# Designing a minibinder against a Flavobacterium DUF7674 protein

The helical site on this DUF7674 domain-containing protein from Flavobacterium mixes hydrophobic side chains with polar groups and charges of both signs. A binder has to cover the greasy surface while compensating any polar group it takes away from water.

The target sequence is: MPFLKHSIETNTLRLAEITKHCLRQKKISRINKCFAIAEKHLTEGNTAVKNAISNIFLFSVSTFIEIQHQYKVTQLLPENLLAEYHKQINTSGI

The starting 79-residue minibinder is: MTEEEKIRLVKEIFEKYRKEFERFGVSPETEEELERILIRRFLKLPPHFDIRVTAKILEALIDEFLREFKKEEEEEEED

Modelled complex:
Amino acid sequence: MPFLKHSIETNTLRLAEITKHCLRQKKISRINKCFAIAEKHLTEGNTAVKNAISNIFLFSVSTFIEIQHQYKVTQLLPENLLAEYHKQINTSGI
Amino acid sequence: MTEEEKIRLVKEIFEKYRKEFERFGVSPETEEELERILIRRFLKLPPHFDIRVTAKILEALIDEFLREFKKEEEEEEED
Repeated sequence: MPFLKHSIETNTLRLAEITKHCLRQKKISRINKCFAIAEKHLTEGNTAVKNAISNIFLFSVSTFIEIQHQYKVTQLLPENLLAEYHKQINTSGI
Repeated sequence: MTEEEKIRLVKEIFEKYRKEFERFGVSPETEEELERILIRRFLKLPPHFDIRVTAKILEALIDEFLREFKKEEEEEEED
């Protein structure tokens, strides 16, 4: 279990870095492919994979987009990533 | 991780980057705004989120901000 979690986290961090690189380069087709890969893992992955996509990939990439102001997050995200994003921004921070 | 601990982590990371912000000429107001954005987003994550991974993500976001800030300065000088 620990070895699988470490590998999952490393791979998810790499996907996030690749996605941010594609966003800087404005390579729309590659951006869409990155989100499609993440979307598939979010919907089909086990709990560890789903958590990595939500807490690493989505957190990193969506925050990057918000800071850079080049794109609207809601215009790039596939259905399930978008639902997860809404959960993240609407979570109560009492 | 408590909300106070999350805020402290972000502030520690920004202290680590103090010289970089000064070198790039980032105003204190701009630095504070970026810090608020990162704190707000980090507070929305589950409290048991891995701190080492989070620190890497936050540092990468600051690095990317500085990279874009430097690019804008170079474009202004060329005009």

None of these binders has been made or assayed, so structures and outcomes alike are computed predictions. Each mutant is built on, and compared with, the best design so far, called the working design.

1. After I57F, is the binder predicted to bind more or less avidly? Much less avidly, it seems. Ile57, in binder helix 3, rests against target Leu13, Ile56, Phe59 and Ser60. The mutant has no reliable bound structure, perhaps because an aromatic ring is too bulky for that space.

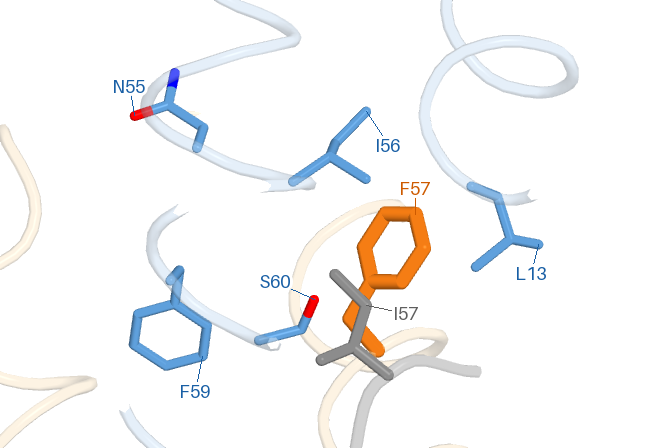
I57F is shown near target Leu13, Asn55, Ile56, Phe59 and Ser60, with the old side chain gray, the new one orange and target residues blue. Only one of the repeated predictions is pictured each time, with dashes for its possible hydrogen bonds; the text goes by what most predictions agree on, which may be fewer bonds.

2. What is P46V likely to do to binding? Diminish it, by prediction. Pro46, in the loop between binder helices 2 and 3, lies against target Asn55. With valine the binder cannot be placed with confidence, which suggests that proline's rigid ring helps shape the loop.

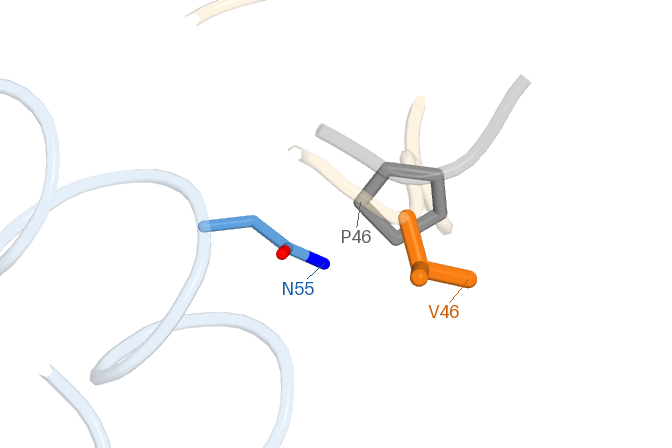
P46V is shown beside target Asn55.

3. Is the F42Y/I57Q mutant expected to keep, gain or lose binding? It is expected to lose some. Phe42, in binder helix 2, only grazes target Phe59, whereas Ile57 is well packed. Both substitutions add polarity, and no dependable complex emerges, so this mutant alone cannot apportion the loss.

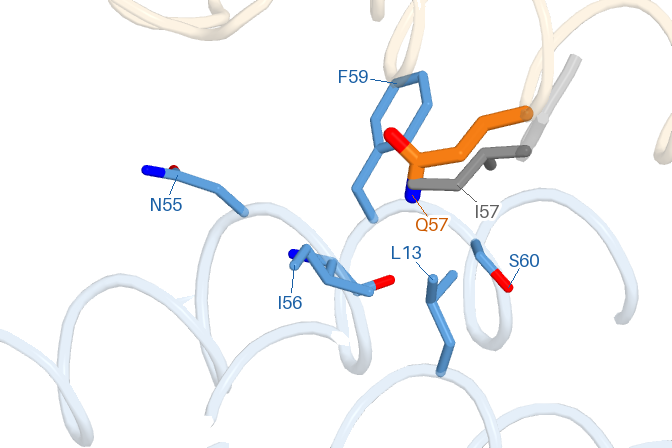
The I57Q substitution is shown with target Leu13, Ile56, Phe59 and Ser60.

4. What would you expect I57Q alone to do to binding strength? Probably weaken it, as modelled. Gln57 still meets target Ile56 and Phe59 but leaves Leu13 and Ser60, and a new salt bridge from binder Glu68 to target Arg24 does not compensate. A polar amide apparently suits this largely hydrophobic patch poorly, even without F42Y.

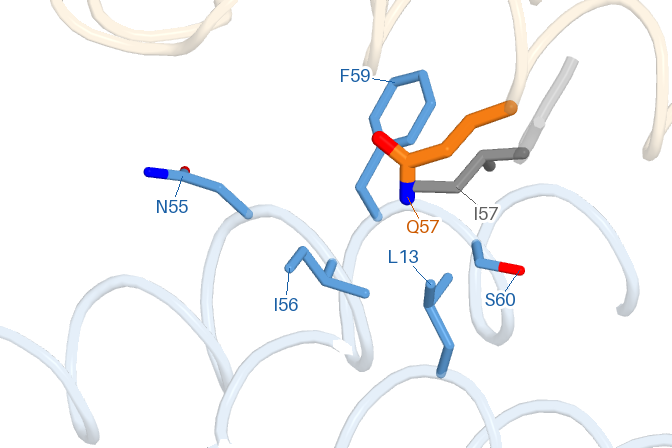
I57Q is shown among target Leu13, Ile56, Phe59 and Ser60.

5. Is R41L tolerated without loss of affinity? No, predicted affinity falls sharply. Arg41, in binder helix 2, leans on target Phe59, hydrogen-bonds to Ser62 and Thr63, and forms a salt bridge with Glu66. Leucine can make none of these polar bonds, which may explain why its binding mode is uncertain.

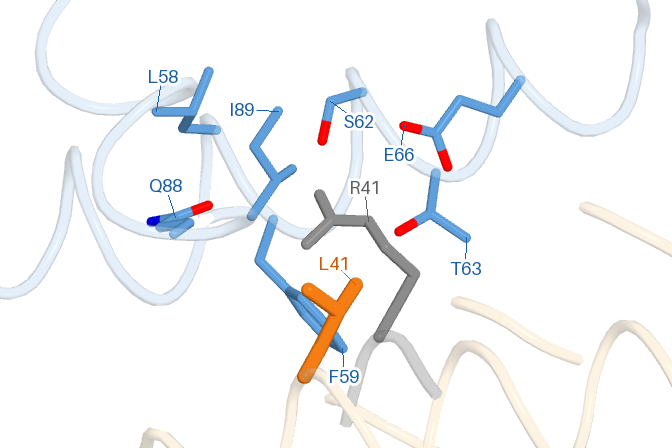
R41L is shown with target Phe59, Ser62, Thr63 and Glu66.

6. After R41K, does the binder bind more or less avidly? Apparently neither; predicted binding looks about the same. Lysine retains the contact with target Phe59, the Ser62 hydrogen bond and the Glu66 salt bridge, though it touches Thr63 without bonding. A long, positive side chain seems to be what matters. The working design keeps arginine.

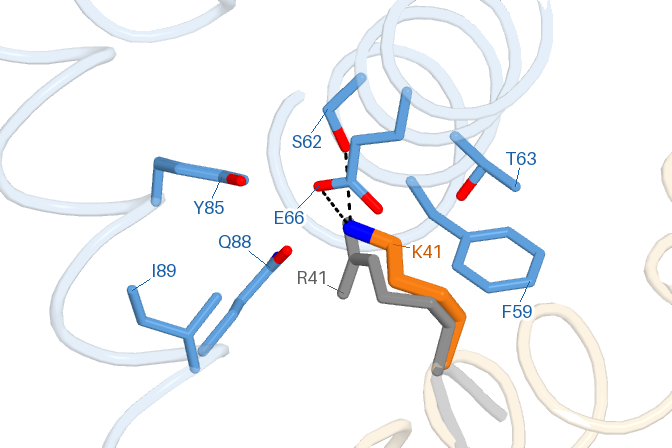
R41K is shown with target Phe59, Ser62, Thr63 and Glu66.

7. What is L45Y likely to do to binding? It is predicted to diminish it. Leu45, in the binder loop, sits against target Phe59. Tyrosine instead touches target Gln88 and hydrogen-bonds to Ser54, while binder Pro46 loses target Asn55 and binder Ile57 loses target Leu13. The new bond appears a poor trade for that packing.

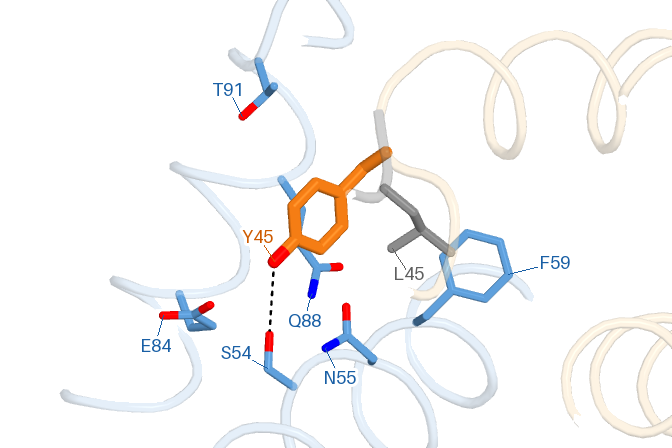
L45Y is shown near target Ser54, Asn55, Phe59 and Gln88.

8. Should E64D keep, gain or lose binding? It is expected to gain a great deal, and it becomes the working design. Glu64, in binder helix 3, forms a salt bridge with target Arg24. The shorter aspartate pairs with both target Lys20 and Arg24, still touching Phe64 and still near the like-charged Glu17. Better placement of the same charge plausibly explains the gain.

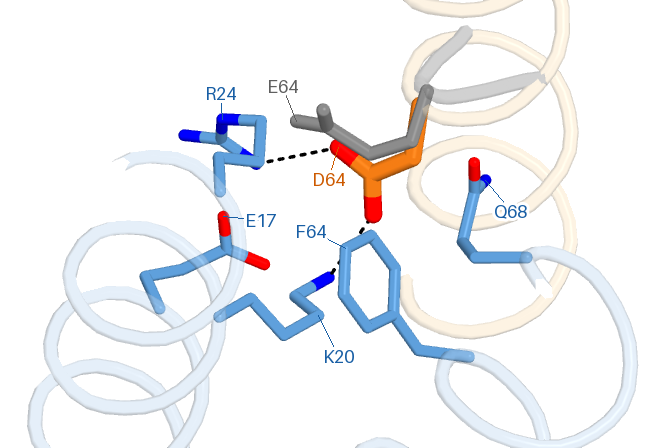
E64D is shown with target Glu17, Lys20, Arg24 and Phe64.

9. What, if anything, should L38M/F42L do to binding strength? Probably nothing, as modelled, and neither substitution is kept. Both lie in binder helix 2, at the interface's fringe. Leu38 brushes target Thr63 and Ile67, methionine only Ile67, and either residue at binder position 42 merely skims target Phe59. Little packing seems to be at stake.

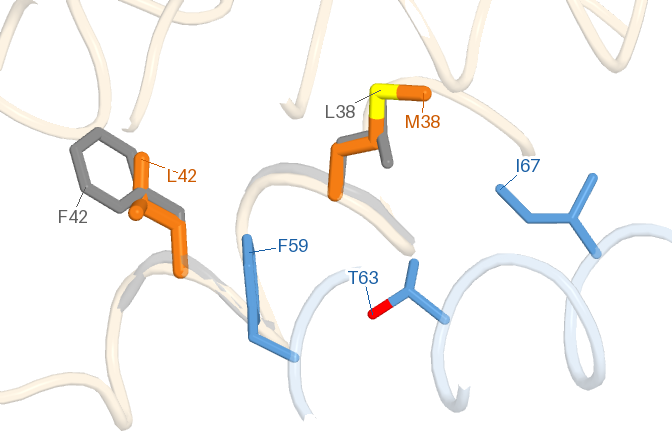
L38M/F42L is shown near target Phe59, Thr63 and Ile67.

10. Is I57V tolerated without loss of affinity? No, much of the predicted affinity is lost. Valine, one carbon smaller, keeps target Phe59 and Ser60 but no longer reaches Leu13 or Ile56. Together with phenylalanine and glutamine, it suggests that this position needs isoleucine's size and shape as well as its hydrophobicity.

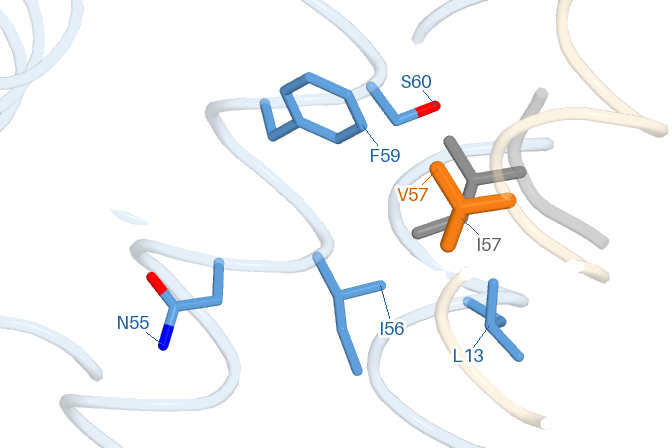
I57V is shown among target Leu13, Ile56, Phe59 and Ser60.

11. After L38I/P46Y, is modelled binding more or less avid? Far less, it seems. Binder residue 38 stays peripheral, now grazing target Phe59, and Tyr46 scarcely reaches target Asn55, where proline packs. Binder Arg41 also loses its hydrogen bond to target Thr63. The P46V result makes proline's removal a suspect, but neither substitution is isolated here.

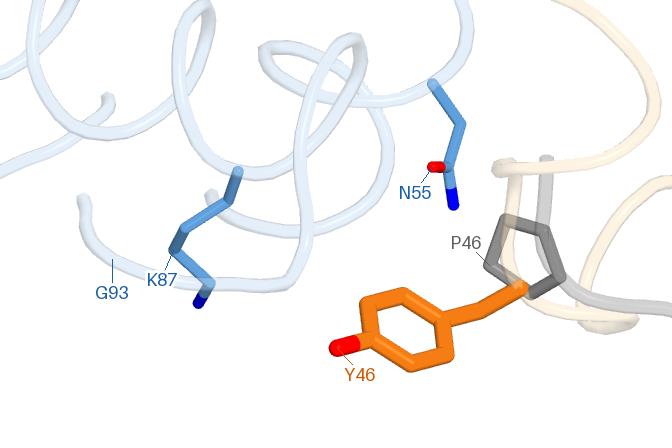
The P46Y substitution is shown with target Asn55, Lys87 and Gly93.

12. What is D64N/F65N likely to do to binding? Greatly diminish it, by prediction, leaving no trustworthy bound structure. In binder helix 3, Asn64 lacks the charge that pairs with target Lys20 and Arg24, and Asn65 lacks the ring that covers target Ile67. Either loss, or both, could be responsible.

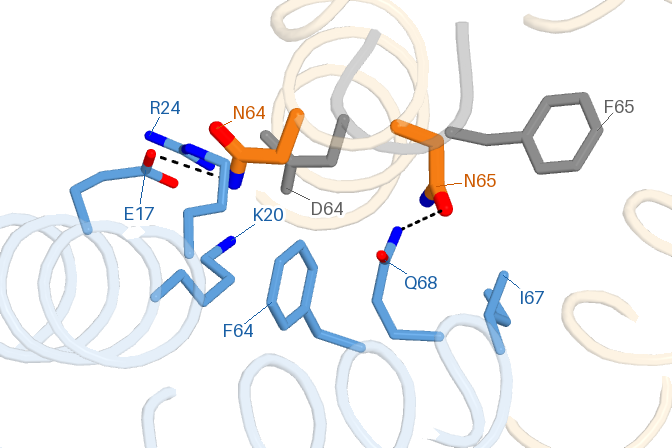
D64N/F65N is shown with target Lys20, Arg24, Phe64 and Ile67.

13. Is K44G expected to keep, gain or lose binding? It is expected to gain, and it joins the working design. Lys44, at the end of binder helix 2, contacts target Gln88 and Ile89. Glycine hardly touches that region, but binder Arg41 now packs against target Tyr85 and Ile89, and binder Ile37 against target Ile67. Removing the side chain may let the helix settle closer.

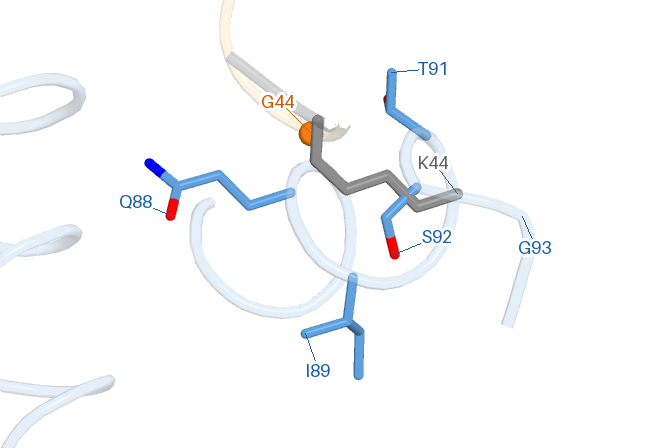
K44G is shown near target Gln88, Ile89, Thr91 and Ser92.

14. What would you expect T2S/T30K to do to binding strength? Probably strengthen it, as modelled, so both substitutions are carried forward. Neither binder position, near the N-terminus and in helix 2 respectively, holds a lasting target contact before or after. Binder Pro46 gains target Gln88 and binder Val53 gains target Leu13, while binder Phe49 leaves target Ile56. The contacts do not reveal how the substitutions help.

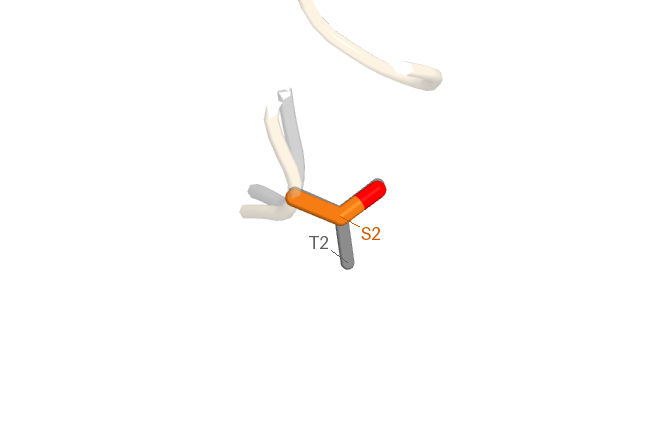
The T2S substitution is shown, with no target residue close enough to draw.

15. Is E68L tolerated without loss of affinity? No, predicted affinity drops. Glu68, in binder helix 3, has no stable target partner in the working design. Leucine reaches target Gln68, but the salt bridge from binder Arg40 to target Glu66 disappears, as does packing by binder Ile37 and Pro46 on target Ile67 and Gln88. These losses seem to outweigh the addition.

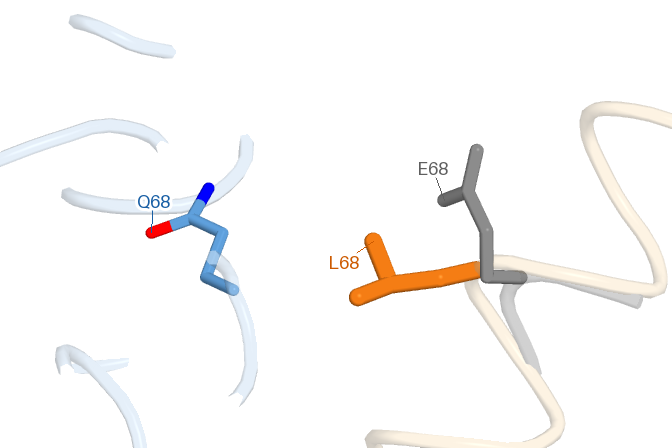
E68L is shown beside target Gln68.

16. After L43A, does the binder bind more or less avidly? Apparently neither; computed binding is about unchanged, and leucine stays. Leu43, in binder helix 2, makes no persistent target contact, and alanine only brushes target Thr91 and Ser92. This side chain probably contributes little to the interface.

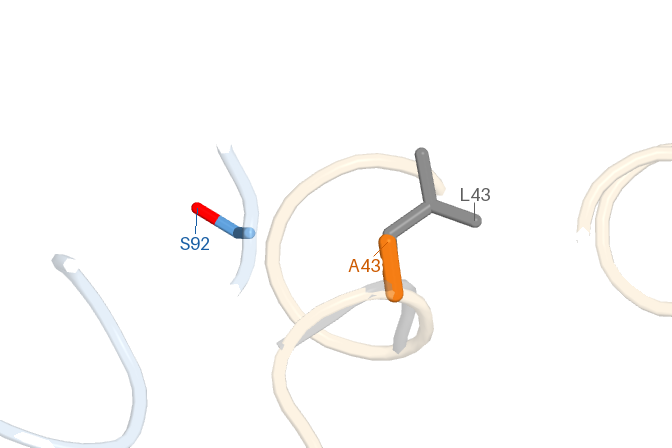
L43A is shown near target Ser92.

17. What is G44Y likely to do to binding? It is predicted to diminish it severely. Tyrosine lies against target Lys87, Gln88 and Thr91, where glycine makes almost no contact. However, binder Arg41 loses target Tyr85 and Ile89, and binder Pro46 loses target Gln88. The ring may act as a wedge that holds its neighbors away.

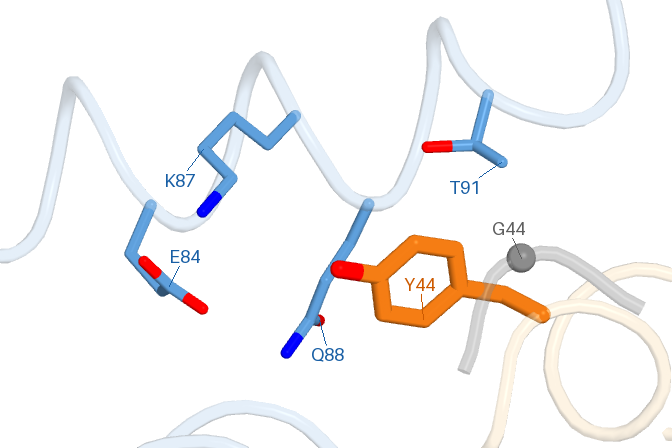
G44Y is shown with target Glu84, Lys87, Gln88 and Thr91.

18. Should G44T keep, gain or lose binding? It is expected to lose heavily. Threonine picks up target Ser92, but again binder Arg41 parts from target Tyr85 and binder Pro46 from target Gln88. Lysine, tyrosine and threonine all trail glycine, suggesting that even a modest side chain gets in the way.

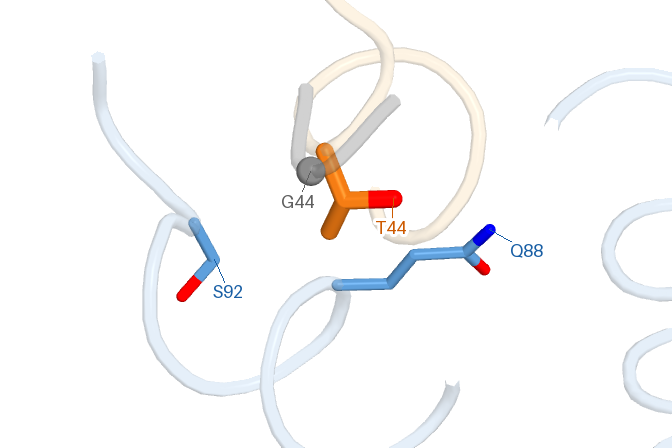
G44T is shown near target Gln88 and Ser92.

19. What, if anything, should T54S/L58I do to binding strength? Probably nothing, by prediction, so the working design stands. In binder helix 3, serine gives up Thr54's glancing contact with target Phe59, while Ile58 packs against that ring as leucine does. Gains and losses elsewhere appear to balance.

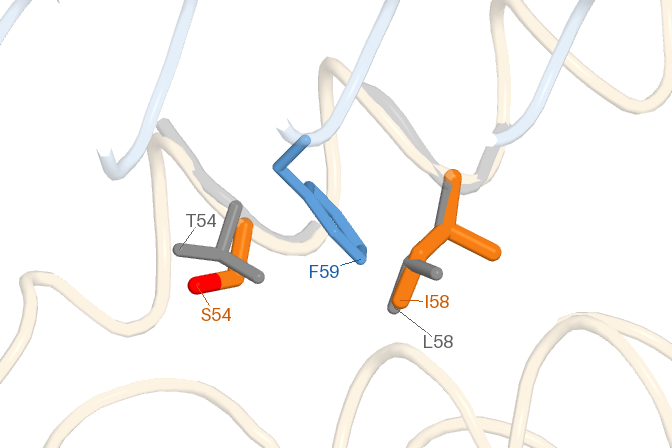
T54S/L58I is shown beside target Phe59.

The best design overall carries T2S/T30K/K44G/E64D. It has a confidently modelled interface and is predicted to bind far better than the start.

Its sequence is: MSEEEKIRLVKEIFEKYRKEFERFGVSPEKEEELERILIRRFLGLPPHFDIRVTAKILEALIDDFLREFKKEEEEEEED

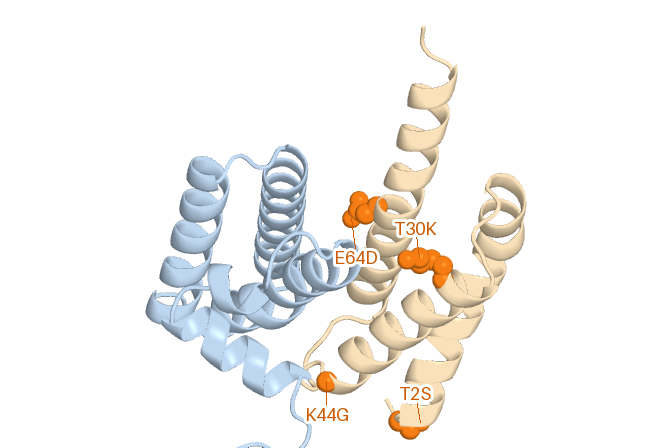
The final complex is shown with the target pale blue, the binder pale orange and the side chains that differ from the start as orange spheres.

The predictions favor a hydrophobic center built on binder Ile57, which fits against target Leu13, Ile56 and Phe59. Binder Leu45 and Leu58 also cover target Phe59, with isoleucine apparently acceptable at 58, and proline is preferred at binder position 46, beside target Asn55. Binder Leu34, Ile37, Leu61 and Phe65 surround target Ile67, though none is varied alone.

Around that center, they favor a long cation, arginine or lysine, at binder position 41 for target Ser62 and Glu66, aspartate at binder position 64 for target Lys20 and Arg24, and glycine at binder position 44. In the binder, they argue against resizing Ile57 or making it polar, replacing Arg41 or Glu68 with leucine, putting tyrosine at 45, removing Pro46, or adding a side chain at 44. A new contact tends to be a poor bargain when it costs the neighboring residues theirs.